# Nanobody variants against a YdhG-like protein

The nanobody covers a tyrosine-rich stretch of strands, with neighboring loops and part of a helix, on a YdhG-like domain-containing protein from Sphingomonadales. All structures and outcomes here are computed predictions, plausible but not checked by experiment.

Target sequence: MAQGNKTVATGEAVEDMLSRIEPPERQADARVLAALMARLSGEPATMWGPAIVGFGRYHYRYDSGREGDSLRIGFASRKAELVLYLAGLDDADMTALGKHRRGKGCLYVKRLRDIDMAALERLIIKSLAHMDEAYPR

Starting nanobody: QVQLQESGGGLVQAGGSLRLSCAASERSPFFYVMGWYRQAPGKEREFVATIQLIGLPDYADSVKGRFTISRDNAKNTVYLQMNSLKPEDTAVYYCAAMRIGRRGSTDYWGQGTQVTVSS

Predicted complex (target, then binder):
């Protein structure tokens, strides 16, 4: 059995990380985001490494022999913005979201007030459905 | 079609540094894991480093502490900072990318970039 990335799986570890987020308004946004992702995923928040909050887990194994575990959805607070890890989204999905930048498998958002929260919920639900299709529970 | 374009290889003296880059084409799909492998003449291709979408790295023991992998998801690009280079690091370095998928993953490879470390 190959060793994968280690999960720090306690609410205490997540709270320790959240409490260090600066500035206070981004910390508040992160707490809202954590609650939203927990509600929509039905999964508790867990730490992935020192800075990433994840919800759910999947195991992957590639033909190359590499394997490991990762989060189904999650987020991190970076210096200038929140990074939301949401796979399986298309450019068309972003039309109603509001102010953001996009990367492969992720979104960058400075503040939750800059986006439509109902649109964000739809994106999270779509990403969760994508992960369930790729890695059924 | 996935295209991985490597750059940054070259000739360097022992103790020196190089930074490799691998950009995936803009139309490339989501890659869960990107990384680097290398192959010296007469040897099998060996793992060097990988990095997950979420930024969690993994390294071969032979390069830990000397090499640092990073990625920029906005540019769909992975980097390998190679410090304290040794003649043993001489090899063709290949970028690798792996998609998320249930069973039977797809591995993609770049064409390779030569790194030569002179003593």
């Amino acid at each position: 059995m190959a060793q994968g990335n280690k999960t720090v799986a306690t609410g205490e570890a997540v709270e320790d990380m959240l409490s260090r987020i600066e500035p206070p308004e981004r910390q508040a946004d992160a707490r809202v985001l954590a609650a939203l992702m927990a509600r929509l995923s039905g999964e508790p928040a867990t730490m992935w490494g020192p800075a990433i909050v994840g919800f759910g887990r999947y195991h992957y194994r590639y033909d190359s022999g590499r394997e490991g575990d990762s989060l189904r959805i999650g987020f991190a607070s970076r210096k200038a913005e929140l990074v939301l890890y949401l796979a399986g989204l298309d450019d068309a999905d972003m039309t109603a979201l509001g102010k953001h930048r996009r990367g492969k498998g992720c979104l960058y958002v400075k503040r939750l007030r800059d986006i439509d929260m109902a649109a964000l919920e739809r994106l999270i639900i779509k990403s969760l459905a994508h992960m369930d299709e790729a890695y059924p529970r | 079609q996935v295209q991985l374009q490597e750059s940054g290889g070259g000739l360097v003296q022992a103790g020196g540094s190089l930074r490799l880059s691998c950009a995936a084409s803009e139309r490339s799909p989501f890659f869960y894991v990107m990384g680097w492998y290398r192959q010296a003449p007469g040897k099998e291709r060996e793992f060097v480093a990988t990095i997950q979408l979420i930024g969690l790295p993994d390294y071969a023991d032979s390069v830990k502490g000397r090499f640092t992998i990073s990625r920029d998801n906005a540019k769909n690009t992975v980097y390998l900072q190679m410090n304290s280079l040794k003649p043993e690091d001489t090899a063709v370095y290949y970028c690798a990318a792996m998609r998320i998928g249930r069973r039977g993953s797809t591995d993609y490879w770049g064409q390779g970039t030569q790194v030569t470390v002179s003593s």

Residues are numbered sequentially along each chain, without an antibody numbering scheme. At the start, CDR1 lies against target K104 and the tyrosines Y58, Y60 and Y62. CDR2 reaches target I52, L71, Y85 and R66, while CDR3 extends from target S64 to Y135. Each variant is built from and compared with the reference, the best design so far, which is initially the starting nanobody. Swaps always refer to the binder.

1. E26D, S28K and Q52M together rank far worse than the reference. Before the swaps, binder E26 grazes target K104, S28 has a backbone hydrogen bond with that lysine, and Q52 hydrogen bonds to target N5. The variant has no reliable modelled pose, so its contacts are unknown. Methionine lacks glutamine's polar amide, and a lysine at 28 could be repelled by target K104, but neither explanation is tested alone.

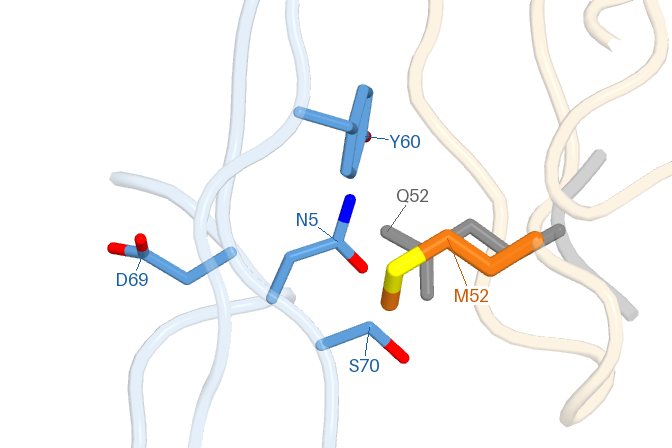
Q52M near target N5, Y60, D69 and S70, with the old side chain in gray, the new one in orange and target residues in blue. Throughout, dashed lines are the polar contacts of just the one model drawn; the description keeps to bonds found in a majority of the models.

2. L56M with M98V is predicted to be tolerated, and the reference stays as it is. In CDR2, L56 only brushes target N5, W48 and G49, whereas methionine settles against W48. In CDR3, the smaller valine keeps the contact of M98 with target Y62. Binder Q52 also gains packing and a hydrogen bond with target Y60, yet these additions bring no clear change in rank.

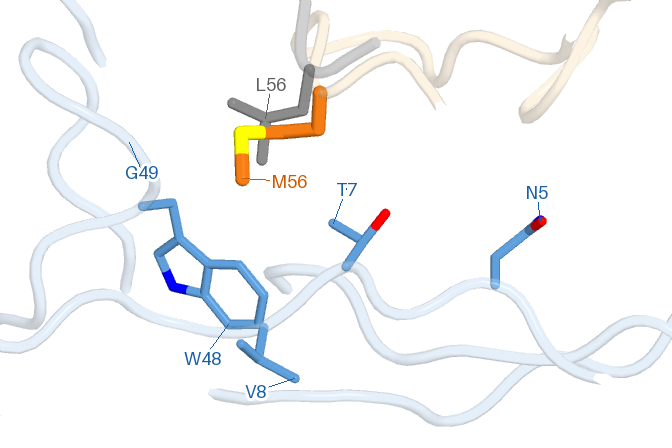
L56M beside target N5, W48 and G49.

3. V33M and M98I leave the ranking about level and are not kept. Methionine at 33 in CDR1 rests on target Y60 and Y62, as valine does, and isoleucine at 98 stays against Y62. These aromatic rings seem to accept nonpolar partners of several shapes, with no evident reward for extra length at 33.

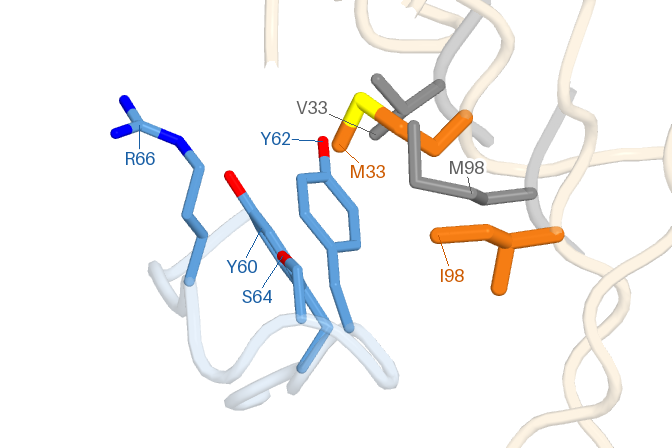
V33M and M98I with target Y60, Y62, S64 and R66.

4. L53F paired with G101Q ranks about the same, leaving the reference in place. Phenylalanine at 53 takes over leucine's contacts with target Y85 and G105. Position 101 in CDR3 trades a faint contact with target Y135 for one with A134. Elsewhere, binder Y37 meets target S64, binder T50 meets target Y62, and binder G104 forms a hydrogen bond with target A134 through both backbones. The contacts do not explain why this broader interface ranks no better.

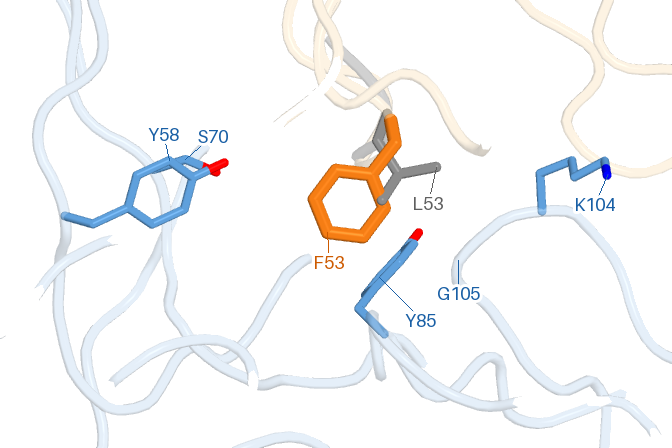
L53F among target Y58, S70, Y85, K104 and G105.

5. I54V and L56R, both in CDR2, are predicted to be severely damaging. In the reference, I54 sits on a hydrophobic patch formed by target I52, L71 and Y85, with L56 loosely beside target W48. The variant cannot be placed on the target with confidence. Valine may be too short to fill the patch, or arginine may bring a charge too close to nonpolar surface. Neither swap is carried forward.

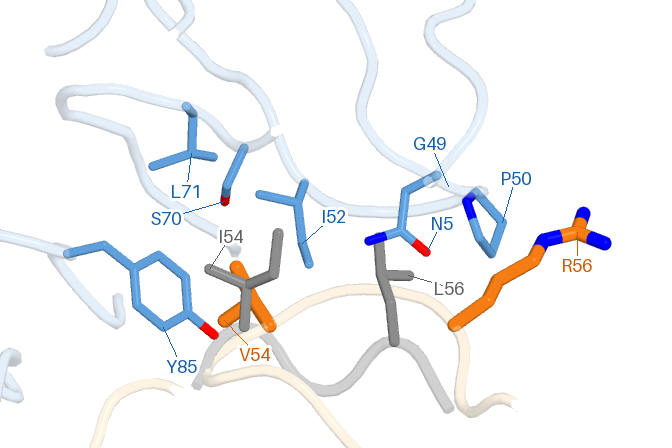
I54V and L56R, laid onto the reference pose, near target N5, G49, I52, L71 and Y85.

6. L53I, I100M and G104R are predicted to be neutral as a set and are not adopted. Isoleucine at 53 has only glancing contact with target Y85 and G105, where leucine lies close. Methionine at 100 keeps target Y135 and reaches helix residues M131 and A134, but gives up Y58. Position 104 has no lasting contact as either glycine or arginine. The gain on the helix may simply offset the losses on the strands.

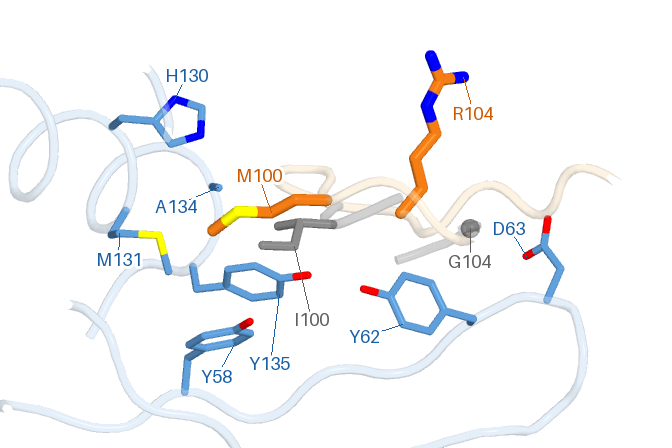
I100M and G104R with target Y58, Y62, D63, M131, A134 and Y135.

7. With F30H and G101N, the rank hardly moves and the reference is unchanged. Histidine at 30 lies against target A87, K104 and G105 just as phenylalanine does, suggesting that a more polar ring can also cover these loops. Asparagine at 101 skims target A134 in place of Y135, much like the glutamine in variant 4.

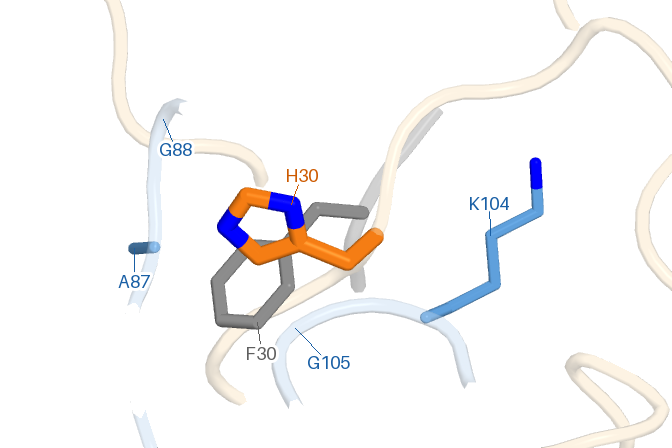
F30H next to target A87, G88, K104 and G105.

8. Q52Y combined with L56Q ranks far worse and is dropped. The reference has a hydrogen bond from binder Q52 to target N5 and light contact from L56 to target N5, W48 and G49. No dependable pose is available for comparison. A rigid tyrosine ring may not fit where glutamine does, or position 56 may need to remain nonpolar. The first reading agrees with variant 1 in favoring Q52, and the second agrees with variants 2 and 5.

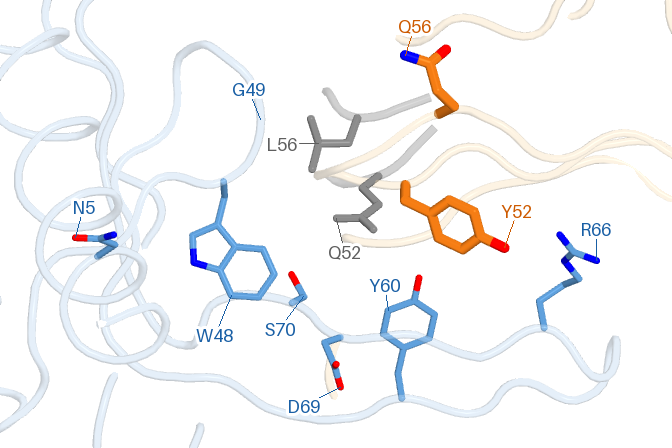
Q52Y and L56Q with target N5, W48, Y60, D69 and S70.

9. L53H with I100L is predicted to be advantageous, and this variant becomes the reference. Leucine at 100 retains isoleucine's contacts with target Y58 and Y135 and adds M131 and A134. It thus spans strand and helix, whereas the methionine of variant 6 reaches the helix at the cost of Y58. Histidine at 53 sits more loosely on target Y85 and G105 than leucine, and binder Q52 gains a hydrogen bond to target Y60. The fuller packing at 100 is a plausible cause, although the two swaps are not separated.

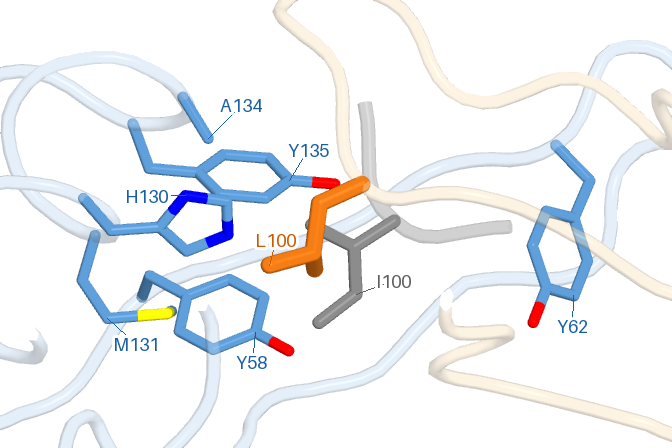
I100L among target Y58, M131, A134 and Y135.

10. Y32N, D58E and G104T together rank far better, and all three pass into the new reference. In CDR1, Y32 leans on target Y58, while the smaller asparagine hydrogen bonds to both Y58 and Y62. A compact amide may suit these tyrosines because it can engage their hydroxyl groups. Glutamate at binder position 58 preserves the salt bridge to target R66 with a longer reach. Threonine at 104 loses glycine's backbone hydrogen bonds with target R61 and D63 and finds no stable partner. Meanwhile, binder R102 gains a backbone hydrogen bond with target A134, and binder Q52 loses its bond to target Y60. N32 offers an appealing explanation, but the gain belongs to the whole set.

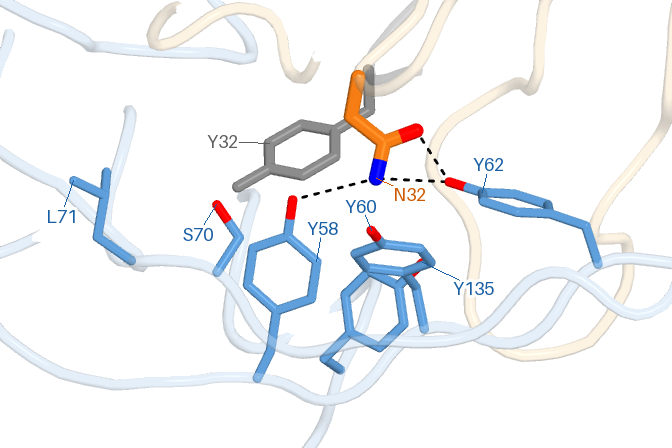
Y32N with target Y58, Y60, Y62, S70 and Y135.

11. R99Q and S105D, both in CDR3, are predicted to be tolerated but do not displace the reference. Position 99 remains at the fringe of target Y62. Aspartate at 105 exchanges serine's close contact with Y62 for slight ones with target Y62, D63 and S64. Binder R102 lets go of target A134 and P136, and binder D107 loses its hydrogen bond to the backbone of target S64. Since the rank holds, these contacts appear individually dispensable.

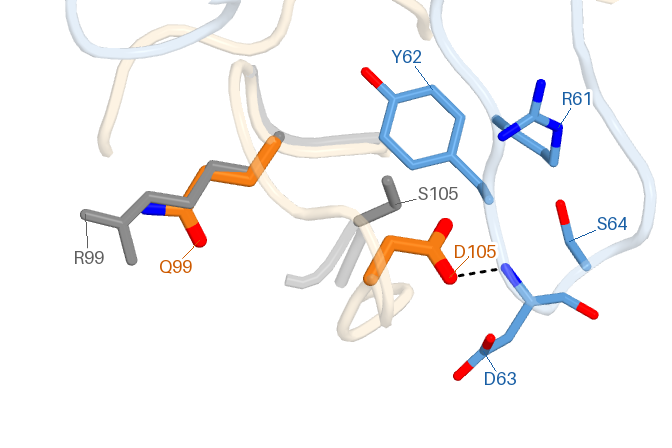
S105D and R99Q alongside target R61, Y62, D63 and S64.

12. E26Q, H53L and G101V rank worse, so the reference stands. Glutamine at 26 keeps the backbone hydrogen bond with target K104, and leucine at 53 presses on target G105, which histidine only brushes. Valine at 101 loses glycine's backbone hydrogen bond with target Y135 and just reaches A134. Nearby, binder L100 leaves target M131 and A134 for Y60, binder N32 bonds to target Y135 instead of Y62, and binder Q52 regains target Y60. A branched residue at 101 may pull CDR3 off the helix, although glutamine and asparagine are tolerated there in the starting design. Undoing the histidine swap at 53 may also contribute.

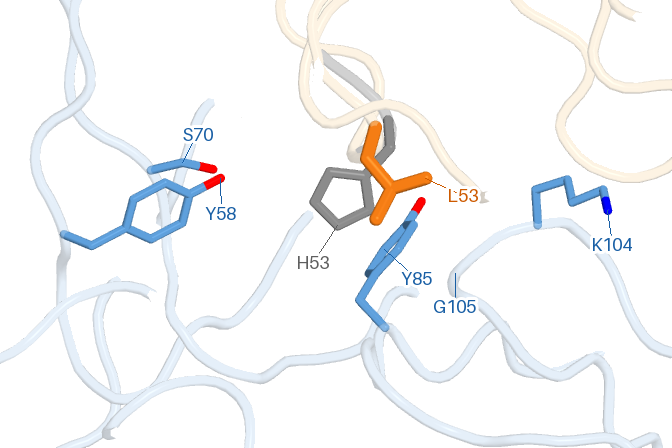
H53L near target Y58, S70, Y85 and G105.

13. The combination of Q52F, E58Y and S105Y is predicted to be highly damaging and is set aside. In the reference, binder Q52 hydrogen bonds to target S70 and the backbone of D69, binder E58 pairs with target R66, and binder S105 fits against target Y62. The variant's placement is too uncertain to read contacts from. Phenylalanine cannot make glutamine's side-chain hydrogen bonds, tyrosine lacks the charge for a salt bridge, and any of the new rings could crowd the interface.

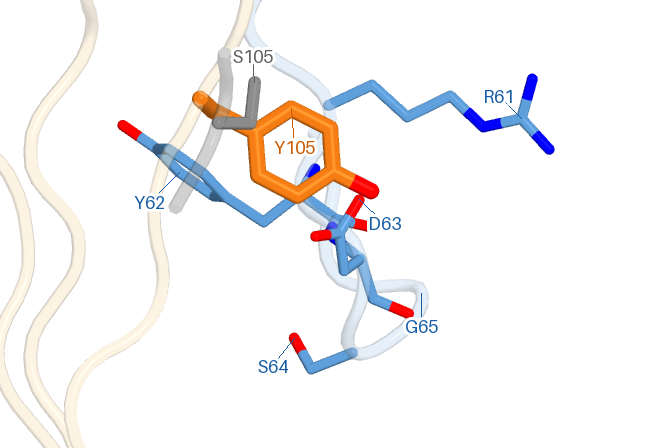
S105Y, laid onto the reference pose, beside target R61, Y62, D63, S64 and G65.

14. V33I plus I54N ranks far worse and is not retained. The contacts change little: isoleucine at 33 still meets target Y60 and Y62, and asparagine at 54 still meets target I52, L71 and Y85. Target Y85 even gains a backbone hydrogen bond with N54 and closer contact with binder H53. Because position 33 accepts methionine in variant 3, I54N is the likelier cause. Burying an amide on a hydrophobic patch strips away its water, a cost that a backbone bond would not repay.

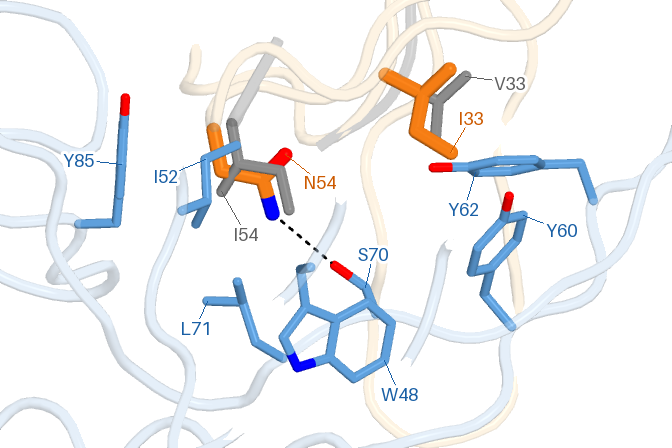
I54N and V33I with target I52, Y60, Y62, L71 and Y85.

15. F30L, I54Q and D107N are predicted to be damaging together, and the reference remains. Leucine at 30 preserves the contacts with target A87, K104 and G105. Glutamine at 54 keeps target L71 and Y85 and adds a hydrogen bond to S70 and a backbone one with Y85, but loses I52. At 107, asparagine replaces a close approach of like charges with a hydrogen bond to target D63, and leaves target S64 for Y62. Binder N32, G101 and R102 lose their hydrogen bonds to target Y62, Y135 and A134, respectively. A polar residue at 54 and these losses plausibly outweigh the relief of charge repulsion.

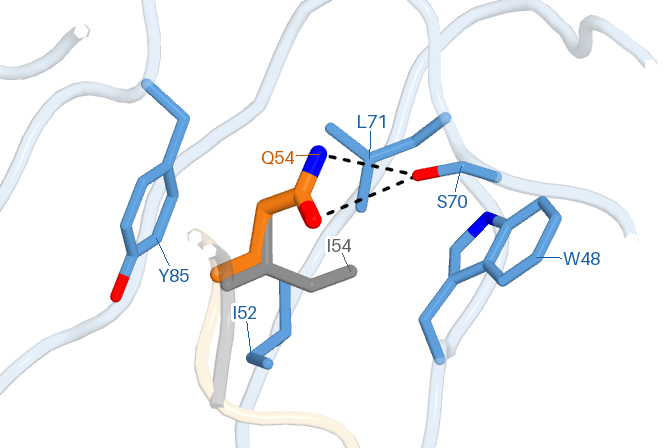
I54Q among target W48, I52, S70, L71 and Y85.

The best design overall is variant 10, which carries Y32N, L53H, D58E, I100L and G104T. It ranks far better than the start, and its interface is predicted with confidence.

Final nanobody: QVQLQESGGGLVQAGGSLRLSCAASERSPFFNVMGWYRQAPGKEREFVATIQHIGLPEYADSVKGRFTISRDNAKNTVYLQMNSLKPEDTAVYYCAAMRLGRRTSTDYWGQGTQVTVSS

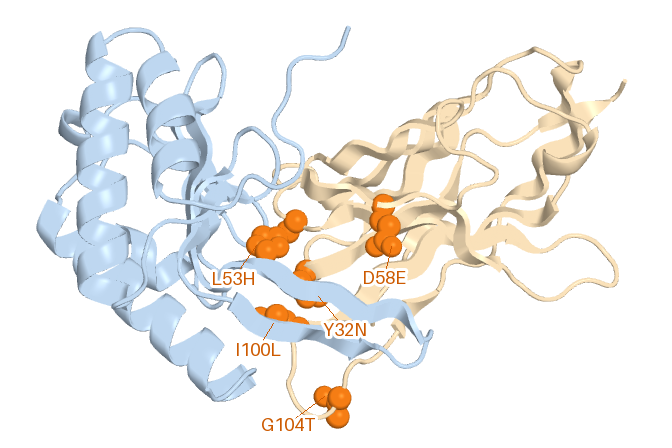
The whole final complex, with the target in pale blue, the binder in pale orange and side chains that differ from the start as orange spheres.

Against this target, the predictions favor a binder with two nonpolar anchors: isoleucine at 54 on target I52, L71 and Y85, and leucine at 100 between target Y58, Y135 and the helix. Around them, they favor polar residues with specific partners: asparagine at 32 for target Y58 and Y62, glutamine at 52 for target D69 and S70, and an acid at 58 for target R66. Binder F30 and backbone hydrogen bonds from E26, S28 and framework N73 hold the target's K104 loop. These preferences are inferred from swaps made in combination.

There appears to be room for histidine at 30, for various side chains at 53, and for other nonpolar residues at 33, 56 and 98. The predictions argue against shortening position 54 or making it polar, replacing Q52 with a hydrophobic or aromatic residue, and, less clearly, placing a polar residue at 56 or valine at 101. Extra contacts alone do not ensure a better rank, and the predictions favor matching each side chain's shape and polarity to the patch it covers.